# Substitutions in a minibinder against SpoVG

The target was the putative septation protein SpoVG from *Exiguobacterium sibiricum*: MNVTDVKIRRVVAEGRMKALASITLDHEFVVHDLRVIEGNSGLFVAMPSKRTQEGIFRDVAHPINALMRKKVEDSVLEAYAIREENGEASELELAALEATDPS

The starting design was a helical minibinder of 82 residues: MSEKRAEKLERYIRESAAYAKERAREMGGDNPKIVKSEKERAMYKVEANAGIVLAEEGEPGELSDEEVEFIERKFYEYFDAQ

The site spanned several strands, their adjoining loops and a helix of the target. Binder helix 1 laid Tyr12 and Tyr19 against target Ile56, and Met27 against the target loop from Pro63 to Asn65. Binder helix 2 crossed target Phe44 and Phe57 and formed salt bridges with target Arg16, Arg51, Asp59, Arg69 and Glu73.

All structures and binding effects described here were computed, not measured. Each mutant was made from, and compared with, the working design, meaning the best design up to that point.

## Lys45Arg/Ala48Leu/Glu56Trp

In a word, the prediction for Lys45Arg/Ala48Leu/Glu56Trp was worse. On binder helix 2, Arg45 kept the salt bridge to target Asp59 but shifted its packing from target Ala46 to Phe57. Leu48 settled against target Ile37, and Trp56 replaced a salt bridge to target Arg51 with packing. This mutant alone could not show which substitution was responsible, and it was set aside.

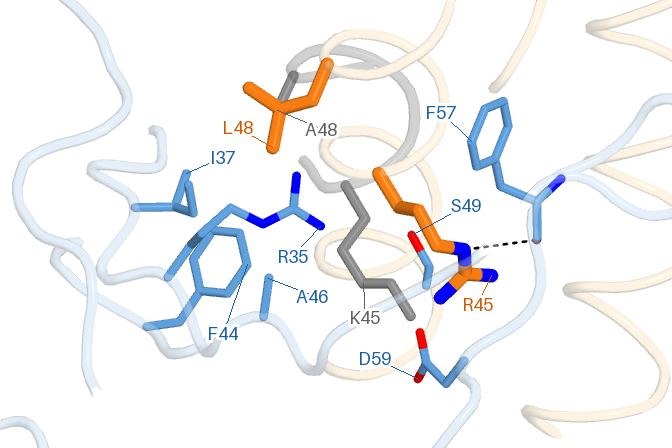
Lys45Arg and Ala48Leu near target Ile37, Ala46, Phe57 and Asp59, with old side chains gray, new ones orange and target residues blue. These views use one predicted model apiece and draw its polar contacts as dashes; a bond that most other predictions lack is treated as absent in the text.

## Glu56His

The complex bearing Glu56His was predicted to be about as tight as that of the working design. Histidine rested against target Arg51, and the salt bridges from binder Glu56 and Glu57 to that arginine both disappeared. These ion pairs therefore seemed dispensable, although new contacts on helix 1 may have compensated. Glu56 was retained.

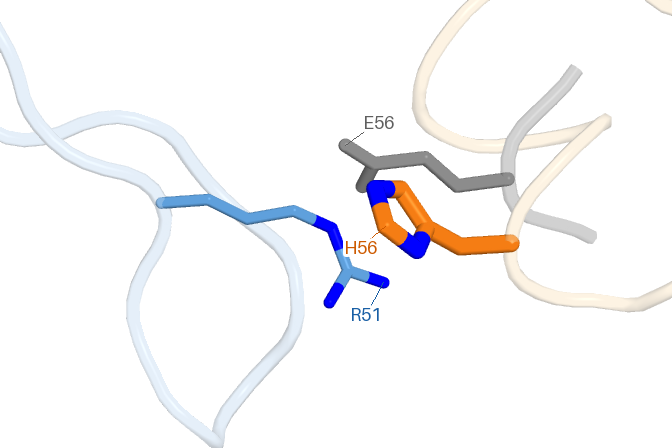
Glu56His beside target Arg51.

## Glu38Leu

The verdict on Glu38Leu was essentially unchanged predicted binding. On binder helix 2, glutamate had paired with target Arg69, whereas leucine found no lasting partner. Salt bridges often yield little net energy because both charges must shed water, which may have applied here. The substitution was not adopted.

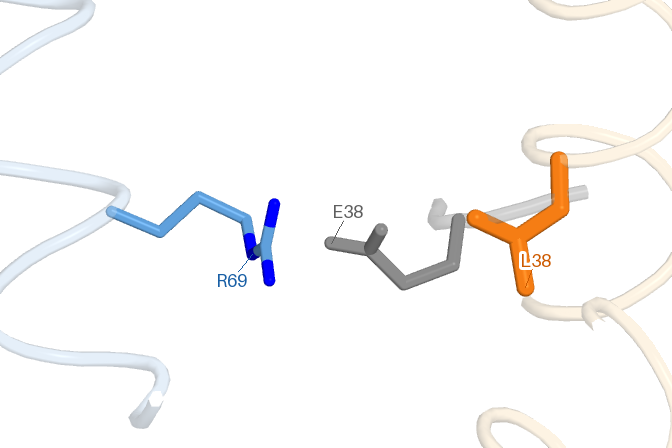
Glu38Leu beside target Arg69.

## Val68Ile

When the binder was modified by Val68Ile, its computed affinity held steady. Both side chains, on binder helix 3, only grazed target Arg16, so an extra methylene group presumably had little to act on. Valine stayed.

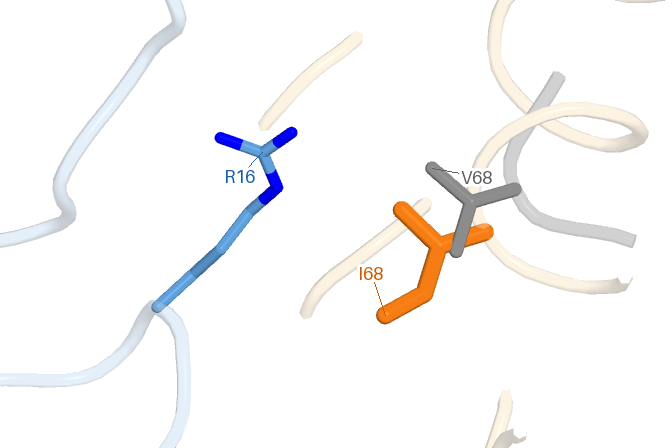
Val68Ile near target Arg16.

## Met27Gln/Lys45Met/Val53Trp

Met27Gln/Lys45Met/Val53Trp was a large loss for predicted binding. Gln27 merely brushed the target loop on which methionine had packed. Met45 still touched target Ala46 but, being uncharged, could not pair with Asp59. Trp53 kept valine's contacts with target Arg51 and Phe57 and added a hydrogen bond to the Gly55 backbone. The lost packing and charge pair were both plausible causes, and the mutant was discarded.

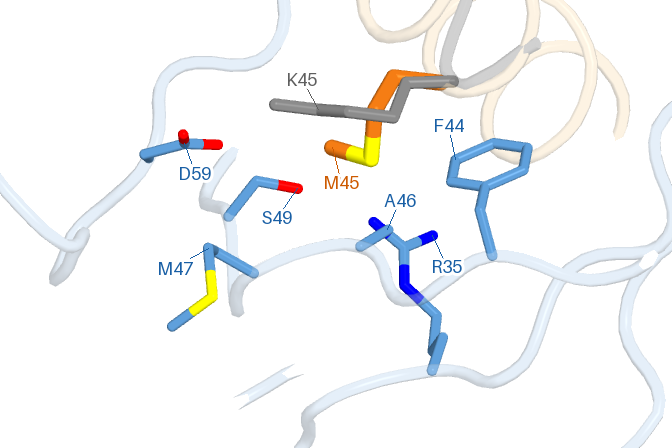
Lys45Met among target Arg35, Phe44, Ala46 and Asp59.

## Ala48Leu

Taken alone, Ala48Leu was, in a word, better for predicted binding. Alanine, in the middle of binder helix 2, had scarcely reached target Ile37, but leucine packed against this strand residue, probably burying more nonpolar surface. The loss in the first mutant thus appeared to stem from one or both of its other substitutions. The Ala48Leu mutant became the working design.

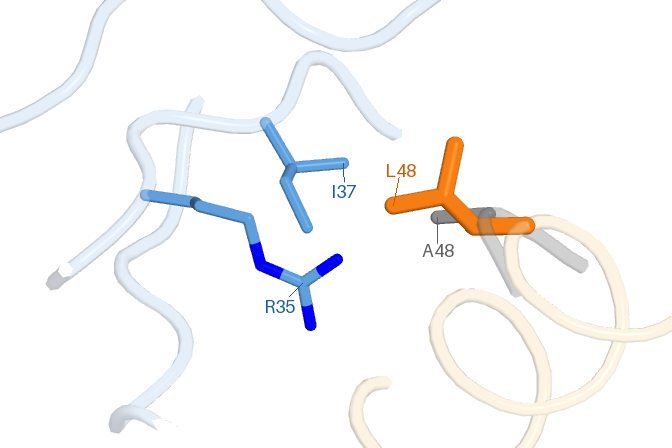
Ala48Leu beside target Arg35 and Ile37.

## Glu15Leu/Met27Ile/Glu56Tyr

With Glu15Leu/Met27Ile/Glu56Tyr, the modelled complex was likely neither tighter nor looser. Binder position 15 remained at the fringe of target Glu54 and Ile56, Ile27 lay against target Ile64 and Arg69, and Tyr56 traded the salt bridge to target Arg51 for packing. New hydrogen bonds appeared, but binder Leu48 and Ile52 lost their packing, so gains and losses may have cancelled. The working design stood.

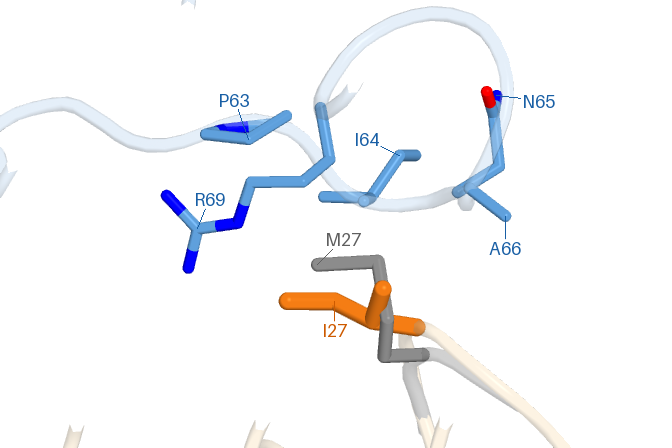
Met27Ile beside target Pro63, Ile64, Asn65, Ala66 and Arg69.

## Glu67Asp

The upshot of Glu67Asp was no appreciable change in expected binding. This position on binder helix 3 made no persistent contact with the target before or after, and the shorter side chain preserved the charge. It was not carried forward.

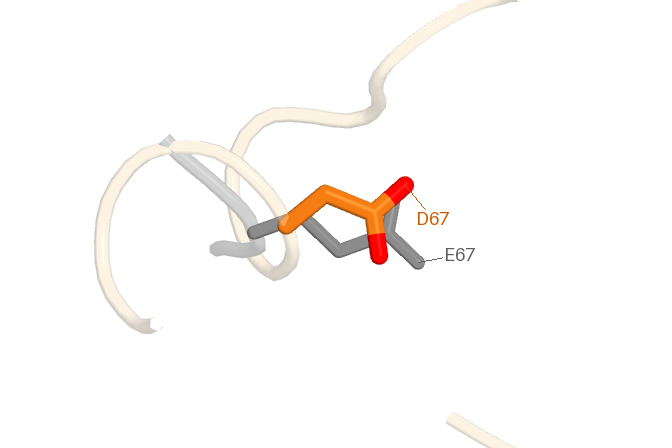
Glu67Asp, with no target residue near enough to be drawn.

## Ile34Val

Introducing Ile34Val left the predicted affinity about where it was. Isoleucine, early in binder helix 2, had touched target Ala66, and the smaller valine gave up that contact, which suggested that it contributed little. The working design was unchanged.

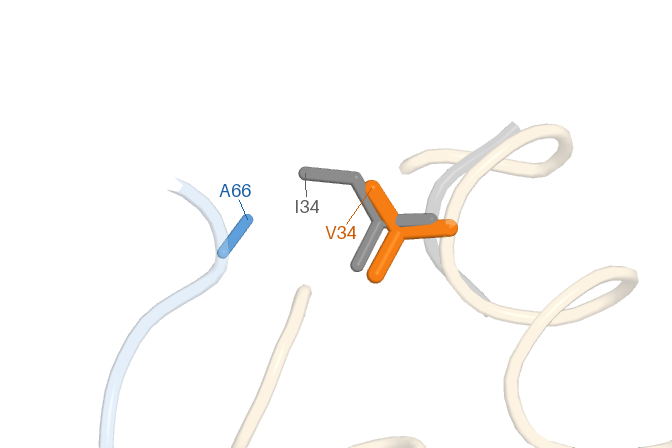
Ile34Val near target Ala66.

## Met27Trp/Glu38Trp/Asn49Tyr

Met27Trp/Glu38Trp/Asn49Tyr was neutral for predicted binding. Trp27 covered target Ile64, Asn65 and Ala66, and Trp38 leaned on target Arg69 in place of the salt bridge. Tyr49 kept the contact with target Phe57 while reaching Ser49 and hydrogen-bonding to Arg35. The site accommodated these aromatic side chains without evident net benefit, and none was kept.

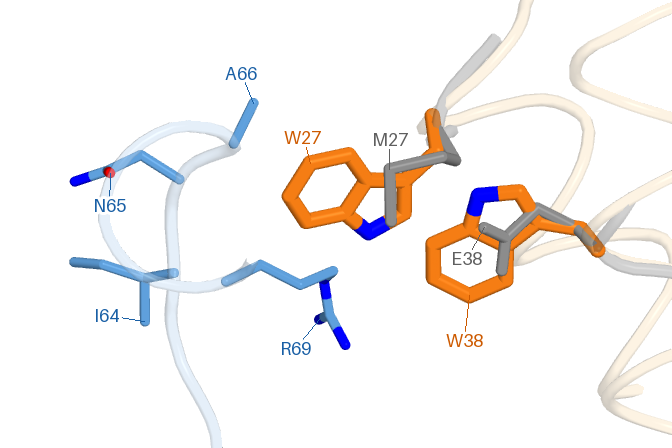
Met27Trp and Glu38Trp near target Ile64, Asn65, Ala66 and Arg69, with the old binder superimposed on the new pose.

## Tyr12Leu/Ser16Ile/Glu38Asp

Put briefly, the prediction for Tyr12Leu/Ser16Ile/Glu38Asp was far worse. Previously, binder Tyr12 had packed against target Ile56, Ser16 had lain just within reach of it, and Glu38 had paired with target Arg69. The mutant could not be placed reliably on the target, so its contacts offered no explanation. Because position 38 had tolerated leucine, suspicion fell on the helix 1 substitutions, though neither was tested alone. All three were dropped.

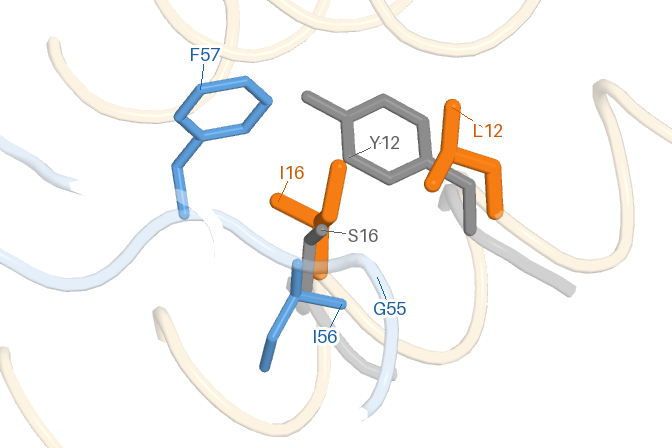
Tyr12Leu and Ser16Ile near target Gly55, Ile56 and Phe57.

## Met43Leu

The complex bearing Met43Leu was predicted to be looser. Neither side chain at this position on binder helix 2 engaged the target consistently, so direct contacts did not explain the result. Elsewhere, helix 2 lost packing against target Ala46, Phe57 and Arg69 while helix 1 gained contacts, possibly reflecting a shift in how the binder sat. Methionine was retained.

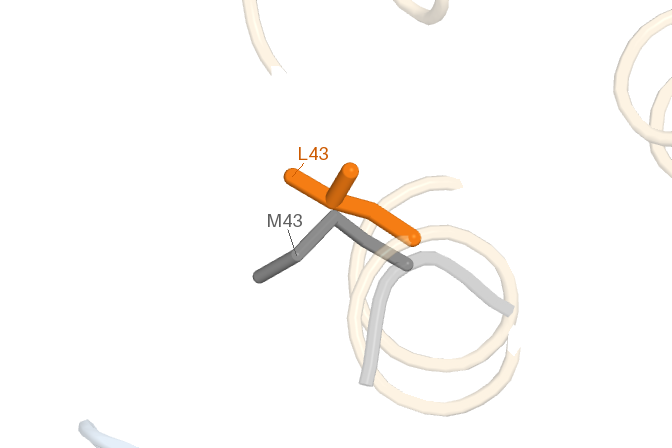
Met43Leu, with no target residue close enough to appear.

## Glu56Trp

The verdict on Glu56Trp alone was poorer predicted binding. Tryptophan lay against target Arg51, which lost its salt bridges to binder positions 56 and 57 and its contact with Val53. Binder Ile52 also parted from target Phe57. Histidine had removed the same salt bridges without penalty, and tyrosine had been tolerated in combination, so the bulk of the indole ring was a likelier cause than the missing charge. Glu56 again stayed.

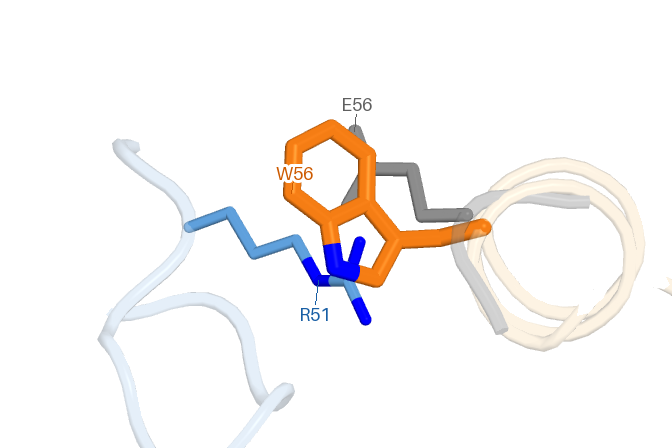
Glu56Trp beside target Arg51.

## Tyr44Ile

When the binder was modified by Tyr44Ile, its computed affinity rose sharply. On binder helix 2, tyrosine had packed against target Arg16, Gly39, Asn40 and Phe44 and hydrogen-bonded to Asn40. Isoleucine let go of Asn40 but kept the other partners. Nearby, binder Glu40 gained a hydrogen bond to target Ser41, Lys45 reached target Phe44, and Leu48 reached target Arg16.

The compact side chain may have let the helix seat more closely, a benefit that apparently outweighed the lost hydrogen bonds. Tyr44Ile joined Ala48Leu in the working design.

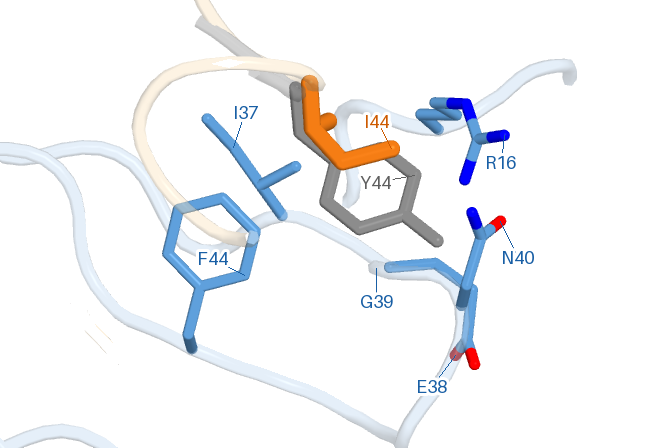
Tyr44Ile among target Arg16, Gly39, Asn40 and Phe44.

## Met27Gln/Lys45Ile/Val53Trp

Met27Gln/Lys45Ile/Val53Trp was a loss for predicted binding. Gln27 exchanged much of methionine's packing for hydrogen bonds, including those to target Arg69 and the Pro63 backbone, and Trp53 again bonded to the backbone of target Gly55. Ile45 preserved packing on target Phe44 and Ala46 but forfeited the salt bridge to Asp59. The result resembled that of the related Lys45Met combination, but since both contained Gln27 and Trp53, position 45 could not be singled out. The mutant was rejected.

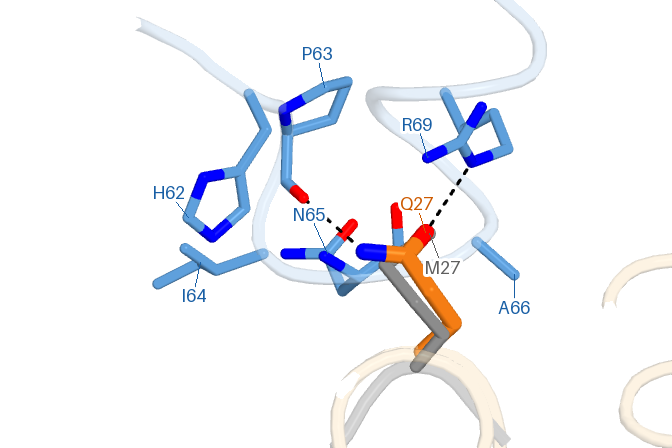
Met27Gln beside target His62 through Ala66 and Arg69.

## Lys8Leu/Glu15Leu/Ile34Val

In short, the prediction for Lys8Leu/Glu15Leu/Ile34Val was slightly better. On binder helix 1, position 8 still had no regular target partner and position 15 still only skimmed target Glu54 and Ile56, while on helix 2 Val34 drew back from target Ala66. The new contacts arose elsewhere: binder Arg11 and Tyr19 hydrogen-bonded to the backbones of target Glu54 and Asp59, respectively, and Met27 reached target Ala66. The small gain was probably indirect and could not be assigned to one substitution. All three were kept.

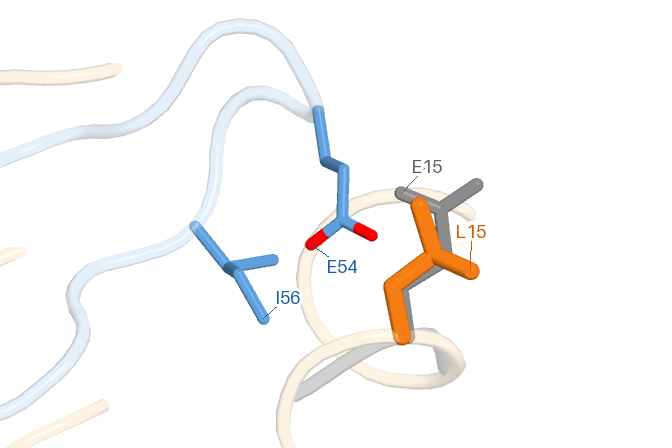
Glu15Leu near target Glu54 and Ile56.

## The final design and the target's preferences

The best design was Lys8Leu/Glu15Leu/Ile34Val/Tyr44Ile/Ala48Leu, which had a confidently modelled interface and was predicted to bind far better than the starting design.

Its sequence was: MSEKRAELLERYIRLSAAYAKERAREMGGDNPKVVKSEKERAMIKVELNAGIVLAEEGEPGELSDEEVEFIERKFYEYFDAQ

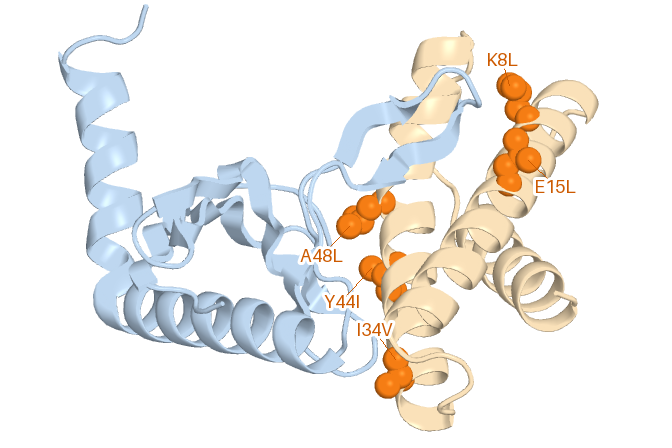
The final complex, with the target pale blue, the binder pale orange and side chains that differ from the start shown as orange spheres.

The predictions chiefly favored medium-sized aliphatic side chains in the middle of binder helix 2: isoleucine at position 44, against target Arg16, Gly39 and Phe44, and leucine at position 48, against target Ile37. Around them, the favored design retained aromatic Tyr12 and Tyr19 over target Ile56, a nonpolar residue at position 27 on the target loop around Asn65, and Lys45 paired with target Asp59, although none of these was tested singly. The salt bridges from binder positions 38 and 56 appeared replaceable.

The predictions disfavored tryptophan at binder position 56 and leucine at position 43. They also argued against Tyr12Leu/Ser16Ile/Glu38Asp, and against combining Gln27 and Trp53 with an uncharged residue at position 45. Overall, they rewarded a close nonpolar fit on the target's strands more than added aromatic bulk or side-chain hydrogen bonds.